# Designing a minibinder for an ABC transporter-related protein

The target is an ABC transporter-related protein from Bacillota, or possibly one domain of it.

Target sequence: MSFPVEINNLGFRFPSNSSDLLQNINLKVKEGEVLAIVGLSGCGKSTLCYCISGIIPLIKQGVMEGEVLINGRSTQELSLSQIATNLGIVFQNPETQLFSPTVEDEIAFGPENLCFARDAIEKRVDESLKKVGMEQQRYKNPHHLSGGQKQLIALASVLSLNPKILIFDEAMSKLDPDGKKMIKDLIIDLKNEGRTIIMVEHDMANLNIADRVKLLDGGKLTDFTGSL

The starting binder has 82 residues in three helices: SQKEREGKAVLEFKILGQAIVSMADKALEESDDLEAVYEEFLEELKELMHEAIDRVQNTDEIEELFEKMKDRGEEFMEELQQ

Predicted starting complex, target first:
């Protein structure tokens, strides 16, 4: 059995806090699994995402113990660009993730900077736009899109590097019901393609697409068996 | 190759910027007083992104901008924790 993501004895504490935010976290995520992690606001769900994606400890926000393995390699031994072709993250706020003048440019950014051939870049942009259903917005300025559409473009930008592991960091929390449905439907499609997905959620209504649910509470990760 | 190293650094710069903004967003939700400082930080980050994309000619410049982004992000997060 292959585990695209393994977390071994992960701990994390901000310097200003008297107690650990994350305490001895252990987790193995199966290939093709949709794993949801639930917990109350401020419990450390996003911090856990940052640890898994290698953003912590690259940014020194506190003390991290233990390790995270992506396809068997420690995030502490990998650069962000090496991680990005294996694991992509969609952040919570649709209004602050997009930086390019057009949708096409936003999606092309990764492949261009990894020096893909022009034909390969065009293919990646075409496929990513089709995957998220945004072909008609290809040349539009991302700032003119709805919040749900912005999140679809953020996802397309991640997908252009073809990562087999995806993290959604409360990616639906700032969206209206239509936007939430669009993201949920895509997560199902991505799972059916064999991708491994971790989604952190505050809202129980978003859990129906998950294969397994874990609770993050008091810094510890345990099986979720009911309601928050 | 040199171009490949430069591209990787630019991609990493964007990912770092996105992460810092995400951290700042979440910290600001817990503190209302710093919204203007946050908006100024976002504008500064956009300028650094354009600088990294448009004018960087070598790996040393990109690495310098990457470290500048890290330092500014860490300083900003420290201010929000006060």

The site combines helices and loops, with hydrophobic target residues such as Ile55, Leu80, Phe91 and Phe109 alongside charged ones such as Glu106, Asp169 and Lys174. All structures and binding effects here are computed, and none is measured.

Each trial alters the working design, the best so far. Substitutions come in groups, so explanations are inferences. Residues belong to the binder unless marked as the target's.

## Trial 1: proline in place of Glu12, tyrosine in place of Asp25, isoleucine in place of Lys26

On helix 1, Glu12 hydrogen-bonds to target Ser79 and Ser81, Asp25 bonds to target Asn93 and Thr96, and Lys26 forms salt bridges with target Asp169 and Glu170. What happens when all three change?

Prediction: The design is predicted to bind far more weakly, and no reliable binding mode emerges. Proline probably disrupts the helix, and isoleucine cannot form salt bridges.

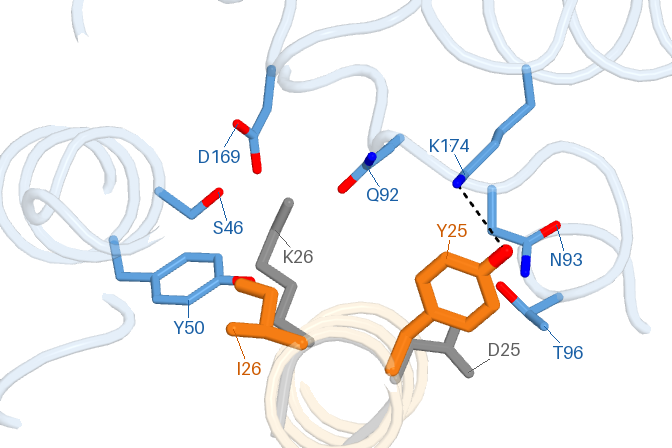
Isoleucine in place of Lys26 and tyrosine in place of Asp25 near target Asn93 and Asp169, with old side chains gray, new ones orange and target residues blue. These views use one predicted model apiece and draw its polar contacts as dashes; the description keeps to bonds found in a majority of the models.

## Trial 2: serine in place of Glu12, phenylalanine in place of Ser22, leucine in place of Gln81

Glu12 bridges two target serines, Ser22 on helix 1 hydrogen-bonds to target Tyr50, and Gln81 on helix 3 only grazes the target. How does this set fare?

Prediction: The modelled interaction gets much weaker. Ser12 bonds only to target Ser81, while Phe22 lies against target Tyr50 and Phe91 without hydrogen bonding. Lost polar contacts may outweigh the added packing.

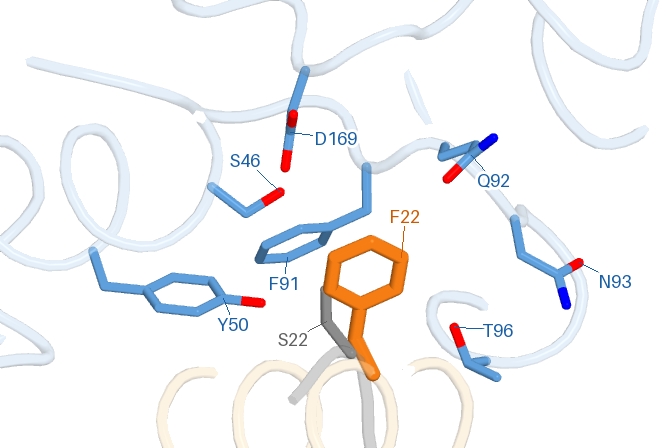
Phenylalanine in place of Ser22, with target Tyr50, Phe91 and Gln92.

## Trial 3: histidine in place of Ser22, threonine in place of Ile53, leucine in place of Glu74

Ser22 bonds to target Tyr50, Ile53 on helix 2 touches target Phe109, and Glu74 on helix 3 bonds to the backbone of target Lys60. What is the effect?

Prediction: The set is predicted to be deleterious. His22 and Thr53 keep those contacts, but Leu74 cannot, and Lys26 loses target Asp169. Either loss could contribute.

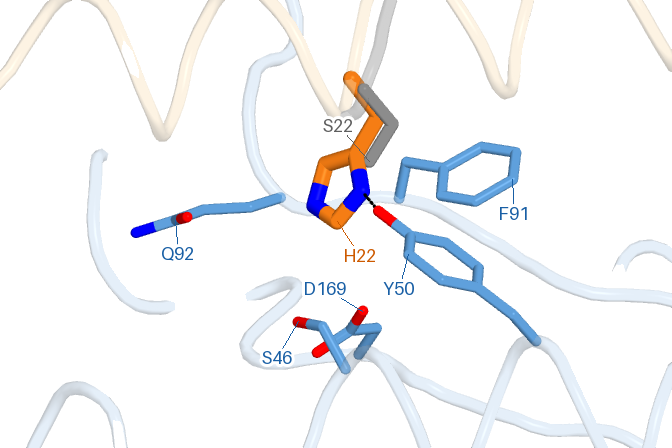
Histidine in place of Ser22, with target Tyr50, Phe91 and Asp169.

## Trial 4: threonine in place of Gly7, threonine in place of Val21, methionine in place of Ser22

Along helix 1, Gly7 brushes target Asn113, Val21 touches target Thr96, and Ser22 bonds to target Tyr50. Which way does binding move?

Prediction: Binding is predicted to be far worse. Thr7 gains a bond to target Asn113 and Thr21 keeps its contact, but Met22 loses the Tyr50 bond. Position 22 may disfavor large nonpolar side chains.

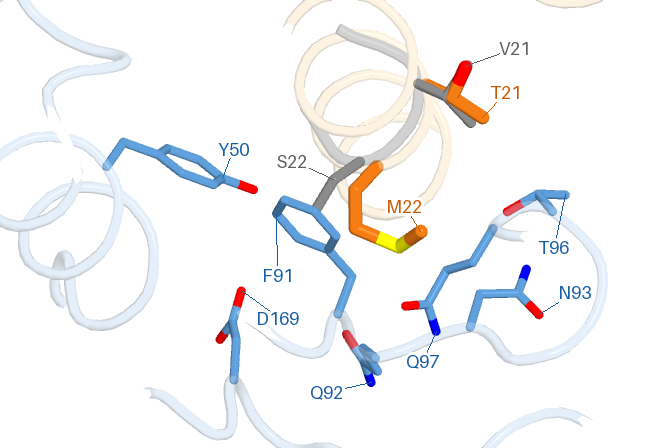
Methionine in place of Ser22 and threonine in place of Val21, with target Tyr50, Phe91 and Thr96.

## Trial 5: phenylalanine in place of Leu11, valine in place of Leu45, tryptophan in place of Phe66

Leu11 on helix 1 meets target Phe109 and Leu114, Leu45 on helix 2 has no lasting target contact, and Phe66 on helix 3 touches target Leu58. Does resizing them matter?

Prediction: The substitutions are predicted to be neutral. Phe11 additionally reaches target Ala84 and Leu161, while Trp66 leaves the interface. Gain and loss may cancel.

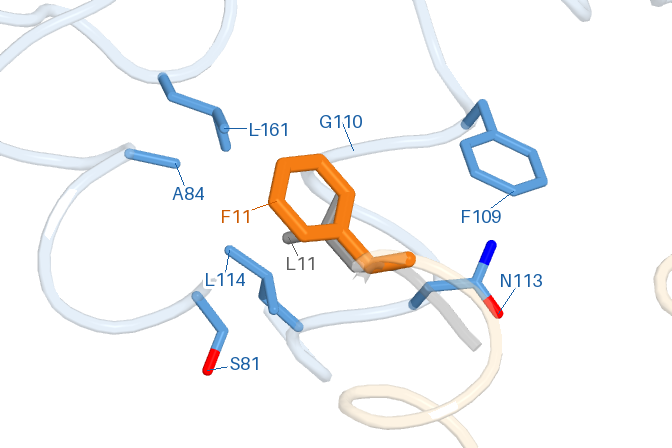
Phenylalanine in place of Leu11, with target Ala84, Phe109 and Leu114.

## Trial 6: leucine in place of Val10, tyrosine in place of Lys14, glutamine in place of Met23

On helix 1, Val10 touches target Phe109 and Asn113, Lys14 pairs with target Glu106, and Met23 rests against target Tyr50, Ile59 and Gln61. What follows?

Prediction: The modelled interaction is essentially unchanged. Leu10 keeps its partners, and Gln23 bonds to target Gln61. Tyr14 hydrogen-bonds to target Glu106 and touches target Phe99, perhaps offsetting the missing salt bridge.

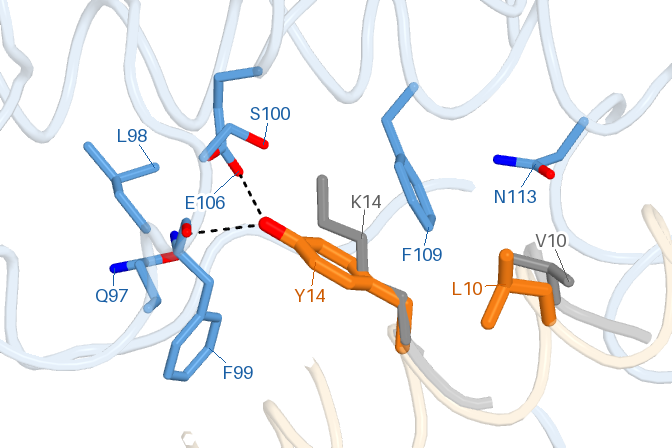
Tyrosine in place of Lys14 and leucine in place of Val10, with target Phe99, Glu106 and Phe109.

## Trial 7: glutamate in place of Ala19, glutamate in place of Val21, leucine in place of Ile53

Ala19 on helix 1 faces target Ile55 and Phe91, Val21 touches target Thr96, and Ile53 touches target Phe109. How does added charge affect binding?

Prediction: Predicted binding stays about level. All three keep those contacts, and Glu19 hydrogen-bonds to target Ser53, which may compensate for placing charge beside hydrophobic residues.

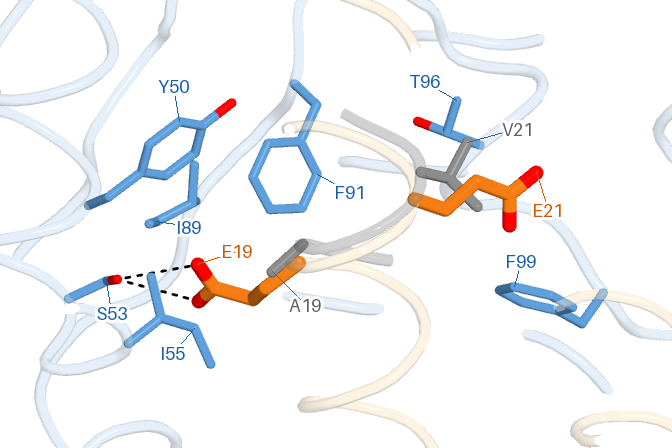
Glutamates in place of Ala19 and Val21, with target Ser53, Phe91 and Thr96.

## Trial 8: tryptophan in place of Ala19, tyrosine in place of Asp25, tyrosine in place of Ile53

Ala19 meets target Ile55 and Phe91, Asp25 bonds to target Asn93 and Thr96, and Ile53 touches target Phe109. What do aromatic rings do here?

Prediction: They are predicted to be neutral. Trp19 extends to target Tyr50 and Ile89, Tyr25 bonds to target Lys174, and Tyr53 adds target Phe99. Ser22 loses its hydrogen bond, possibly offsetting these gains. Tyr25 alone is therefore unlikely to explain trial 1.

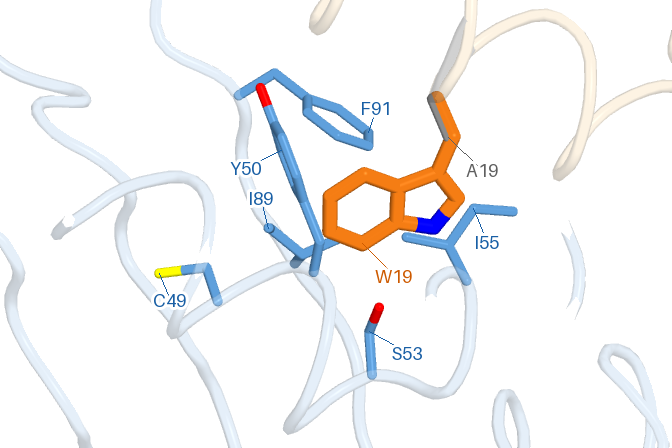
Tryptophan in place of Ala19, with target Tyr50, Ile55 and Phe91.

## Trial 9: phenylalanine in place of Val10, alanine in place of Leu16, valine in place of Tyr38

Val10 contacts target Phe109 and Asn113, Leu16 on helix 1 touches target Ile59, and Tyr38 on helix 2 skims target Thr96. What is the net effect?

Prediction: Little change in binding is predicted. Phe10 retains only target Asn113, Ala16 makes glancing contact, and Val38 makes none that lasts. The lost contacts seem dispensable here.

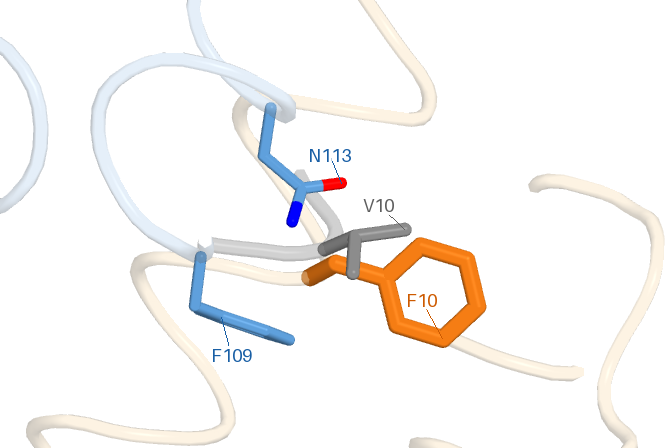
Phenylalanine in place of Val10, with target Phe109 and Asn113.

## Trial 10: leucine in place of Glu12, leucine in place of Lys14, tyrosine in place of Ile20

Glu12 bonds to target Ser79 and Ser81, Lys14 pairs with target Glu106, and Ile20 on helix 1 touches target Ile59. How does exchanging charge for packing work out?

Prediction: The design is predicted to bind much worse. Leu12 touches target Leu58 and Leu80, Leu14 keeps target Phe109, and Tyr20 bonds to the backbone of target Ile59. These probably cannot replace the lost hydrogen bonds and salt bridge.

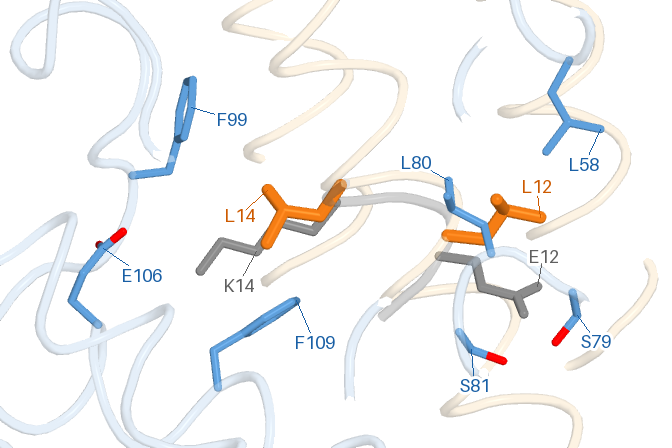
Leucines in place of Glu12 and Lys14, with target Ser81, Glu106 and Phe109.

## Trial 11: valine in place of Gly7, tyrosine in place of Lys14, isoleucine in place of Glu74

Gly7 grazes target Asn113, Lys14 pairs with target Glu106, and Glu74 bonds to the target Lys60 backbone. What results?

Prediction: The modelled interaction gets weaker. Val7 touches target Asn113 and Cys115, and Tyr14 behaves as in neutral trial 6. Ile74 loses the backbone bond, a plausible cost shared with trial 3.

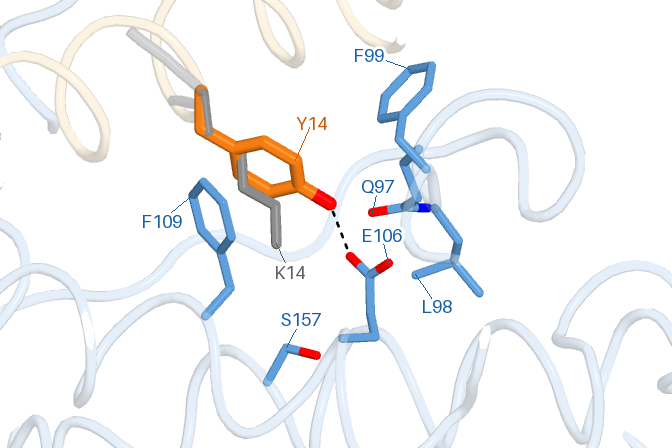
Tyrosine in place of Lys14, with target Phe99, Glu106 and Phe109.

## Trial 12: lysine in place of Gly7, arginine in place of Lys14, histidine in place of Ser22

Gly7 lies near target Asn113, Lys14 contacts target Glu106 and Phe109, and Ser22 contacts target Tyr50 and Phe91. How does this combination compare?

Prediction: It is predicted to bind far more tightly and becomes the working design. Lys7 lies against target Asn113 and Cys115. Arg14 keeps the salt bridge, adding target Phe99 and a bond to the target Gln97 backbone. His22 bonds to both target Tyr50 and Asp169. The binder shifts, bringing Leu16 against target Ile55, Leu58 and Leu80. Since His22 also appears in trial 3, the gain probably depends on the combination.

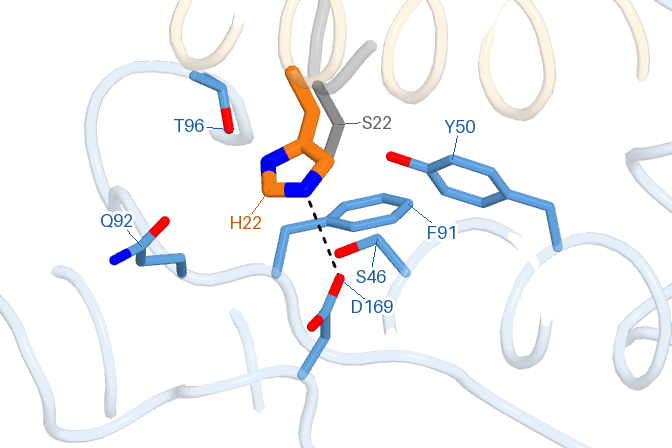
Histidine in place of Ser22, with target Tyr50, Phe91 and Asp169.

## Trial 13: aspartate in place of Ala19, aspartate in place of Glu29, phenylalanine in place of Glu40

Ala19 now touches target Ile55, Glu29 on helix 1 pairs with target Lys174, and Glu40 on helix 2 brushes target Lys60. What changes?

Prediction: The set is predicted to be strongly deleterious. Asp29 and Phe40 make no lasting contact. Aspartate may be too short to reach target Lys174, and Asp19 sits beside target Ile55 without the hydrogen bond that glutamate finds in trial 7.

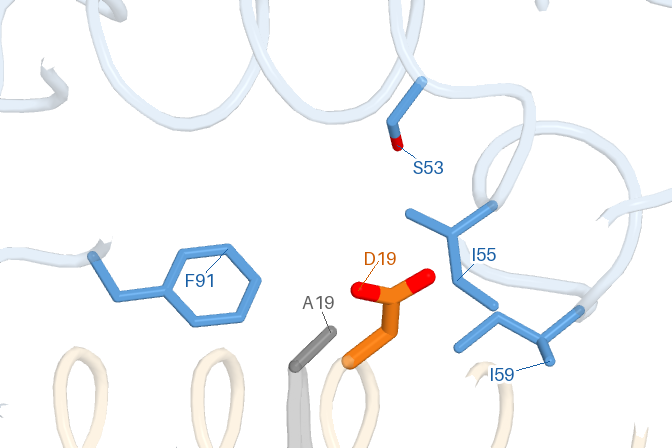
Aspartate in place of Ala19, with target Ser53, Ile55 and Phe91.

## Trial 14: aspartate in place of Glu4, methionine in place of Glu30, methionine in place of Glu61

On helix 1, Glu4 touches target Cys115 and Glu30 grazes target Ser41. Glu61 on helix 3 skims target Phe109 and Asn113. What comes of changing the periphery?

Prediction: The modelled interaction gets much weaker. Asp4 keeps its contact, and neither methionine engages the target. Arg14 loses its backbone bond and His22 its bond to target Asp169, but the local contacts do not explain why.

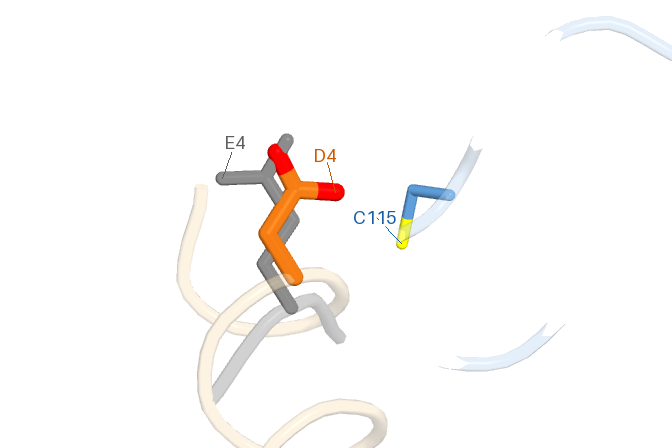
Aspartate in place of Glu4, with target Cys115.

## Trial 15: threonine in place of Lys7, serine in place of Glu29, lysine in place of Arg72

Lys7 touches target Asn113 and Cys115, and Glu29 pairs with target Lys174. Arg72 on helix 3 bonds to the backbones of target Glu95 and Leu98. How do smaller side chains fare?

Prediction: Much weaker binding is predicted. Thr7 keeps its partners and adds a hydrogen bond, but Ser29 and Lys72 disengage. Glutamate's reach and arginine's branched hydrogen-bonding group probably matter.

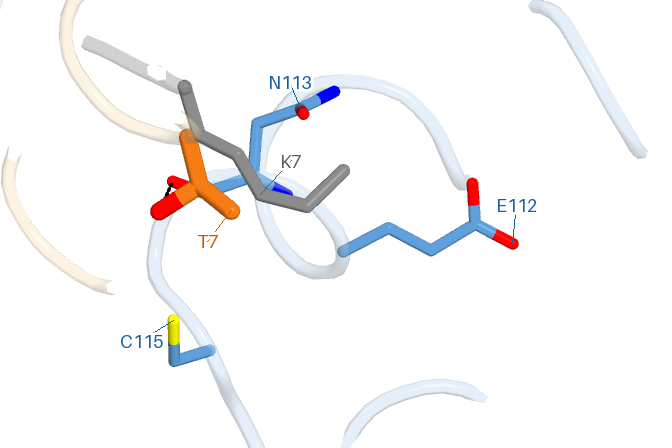
Threonine in place of Lys7, with target Asn113 and Cys115.

## Trial 16: glutamate in place of Met23, glutamate in place of Met49, lysine in place of Ile53

Met23 rests against target Tyr50, Ile59 and Lys60, while Met49 and Ile53 on helix 2 now lack lasting target contacts. What does charging them do?

Prediction: The set is predicted to be beneficial and is carried forward. Glu23 hydrogen-bonds to target Tyr50, Ala19 gains contact with that ring, and Ile15 meets target Ile55. Glu49 and Lys53 stay off the target but, a helical turn apart, might stabilize helix 2 by pairing.

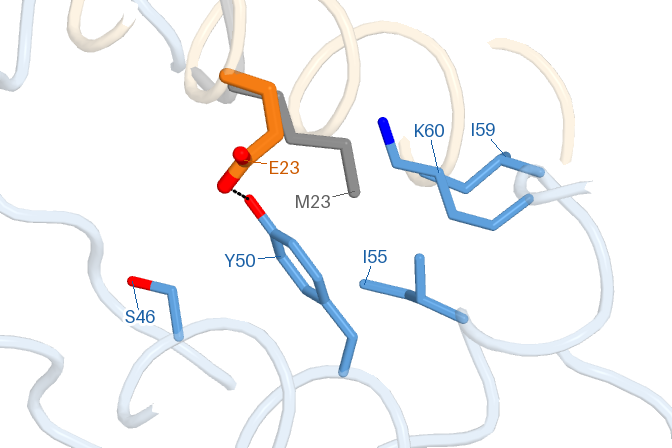
Glutamate in place of Met23, with target Tyr50, Ile59 and Lys60.

## Trial 17: leucine in place of Arg14, glutamine in place of Glu30, serine in place of Met69

Arg14 now bonds to target Ser100 and pairs with target Glu106, Glu30 grazes target Ser41, and Met69 on helix 3 touches target Phe99. Where does this leave binding?

Prediction: The design is predicted to bind worse. Gln30 gains a bond to target Ser41, but Leu14 only packs against target Phe99 and Phe109, and Ser69 hardly reaches the target. As in trial 10, losing the salt bridge is a likely cost.

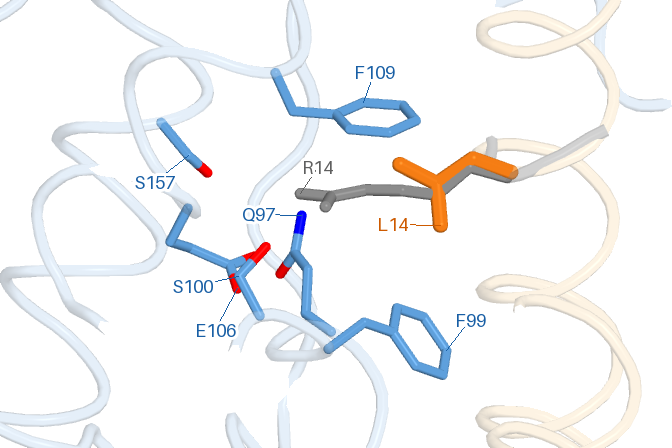
Leucine in place of Arg14, with target Ser100, Glu106 and Phe109.

## What this target wants from a binder

The best design combines the substitutions of trials 12 and 16. It is predicted to bind far better than the start, with a confidently modelled interface.

Final sequence: SQKEREKKAVLEFRILGQAIVHEADKALEESDDLEAVYEEFLEELKELEHEAKDRVQNTDEIEELFEKMKDRGEEFMEELQQ

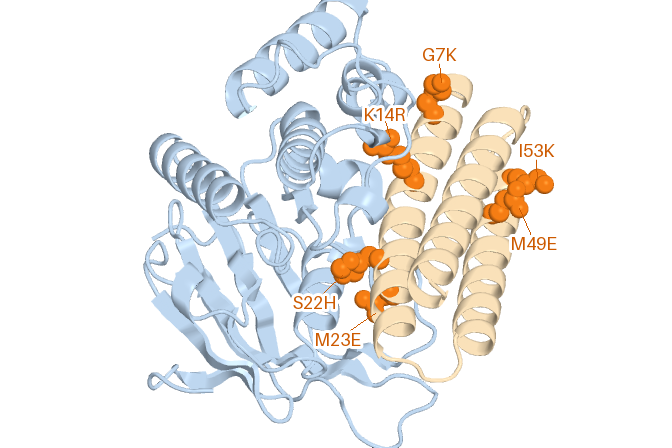
The final complex, with the target pale blue, the binder pale orange and side chains that differ from the start as orange spheres.

Helix 1 carries most of the interface, with Leu11, Ile15 and Leu16 covering hydrophobic target surface. Around them, the predictions favor polar side chains that reach specific partners: Glu12 for target Ser81, Arg14 for target Glu106, His22 for target Asp169, Glu23 for target Tyr50 and Glu29 for target Lys174. They also favor Lys7 beside target Asn113 and, on helix 3, Met69 and Arg72 around target Phe99.

The predictions disfavor sets that replace Glu12, shorten Glu29, or put leucine at 14, aspartate at 19, phenylalanine or methionine at 22, or a hydrophobic residue at 74. Extra bulk at 10, 11 or 19 brings no predicted gain in the combinations tried. These preferences all come from grouped substitutions, so no single residue's contribution is isolated.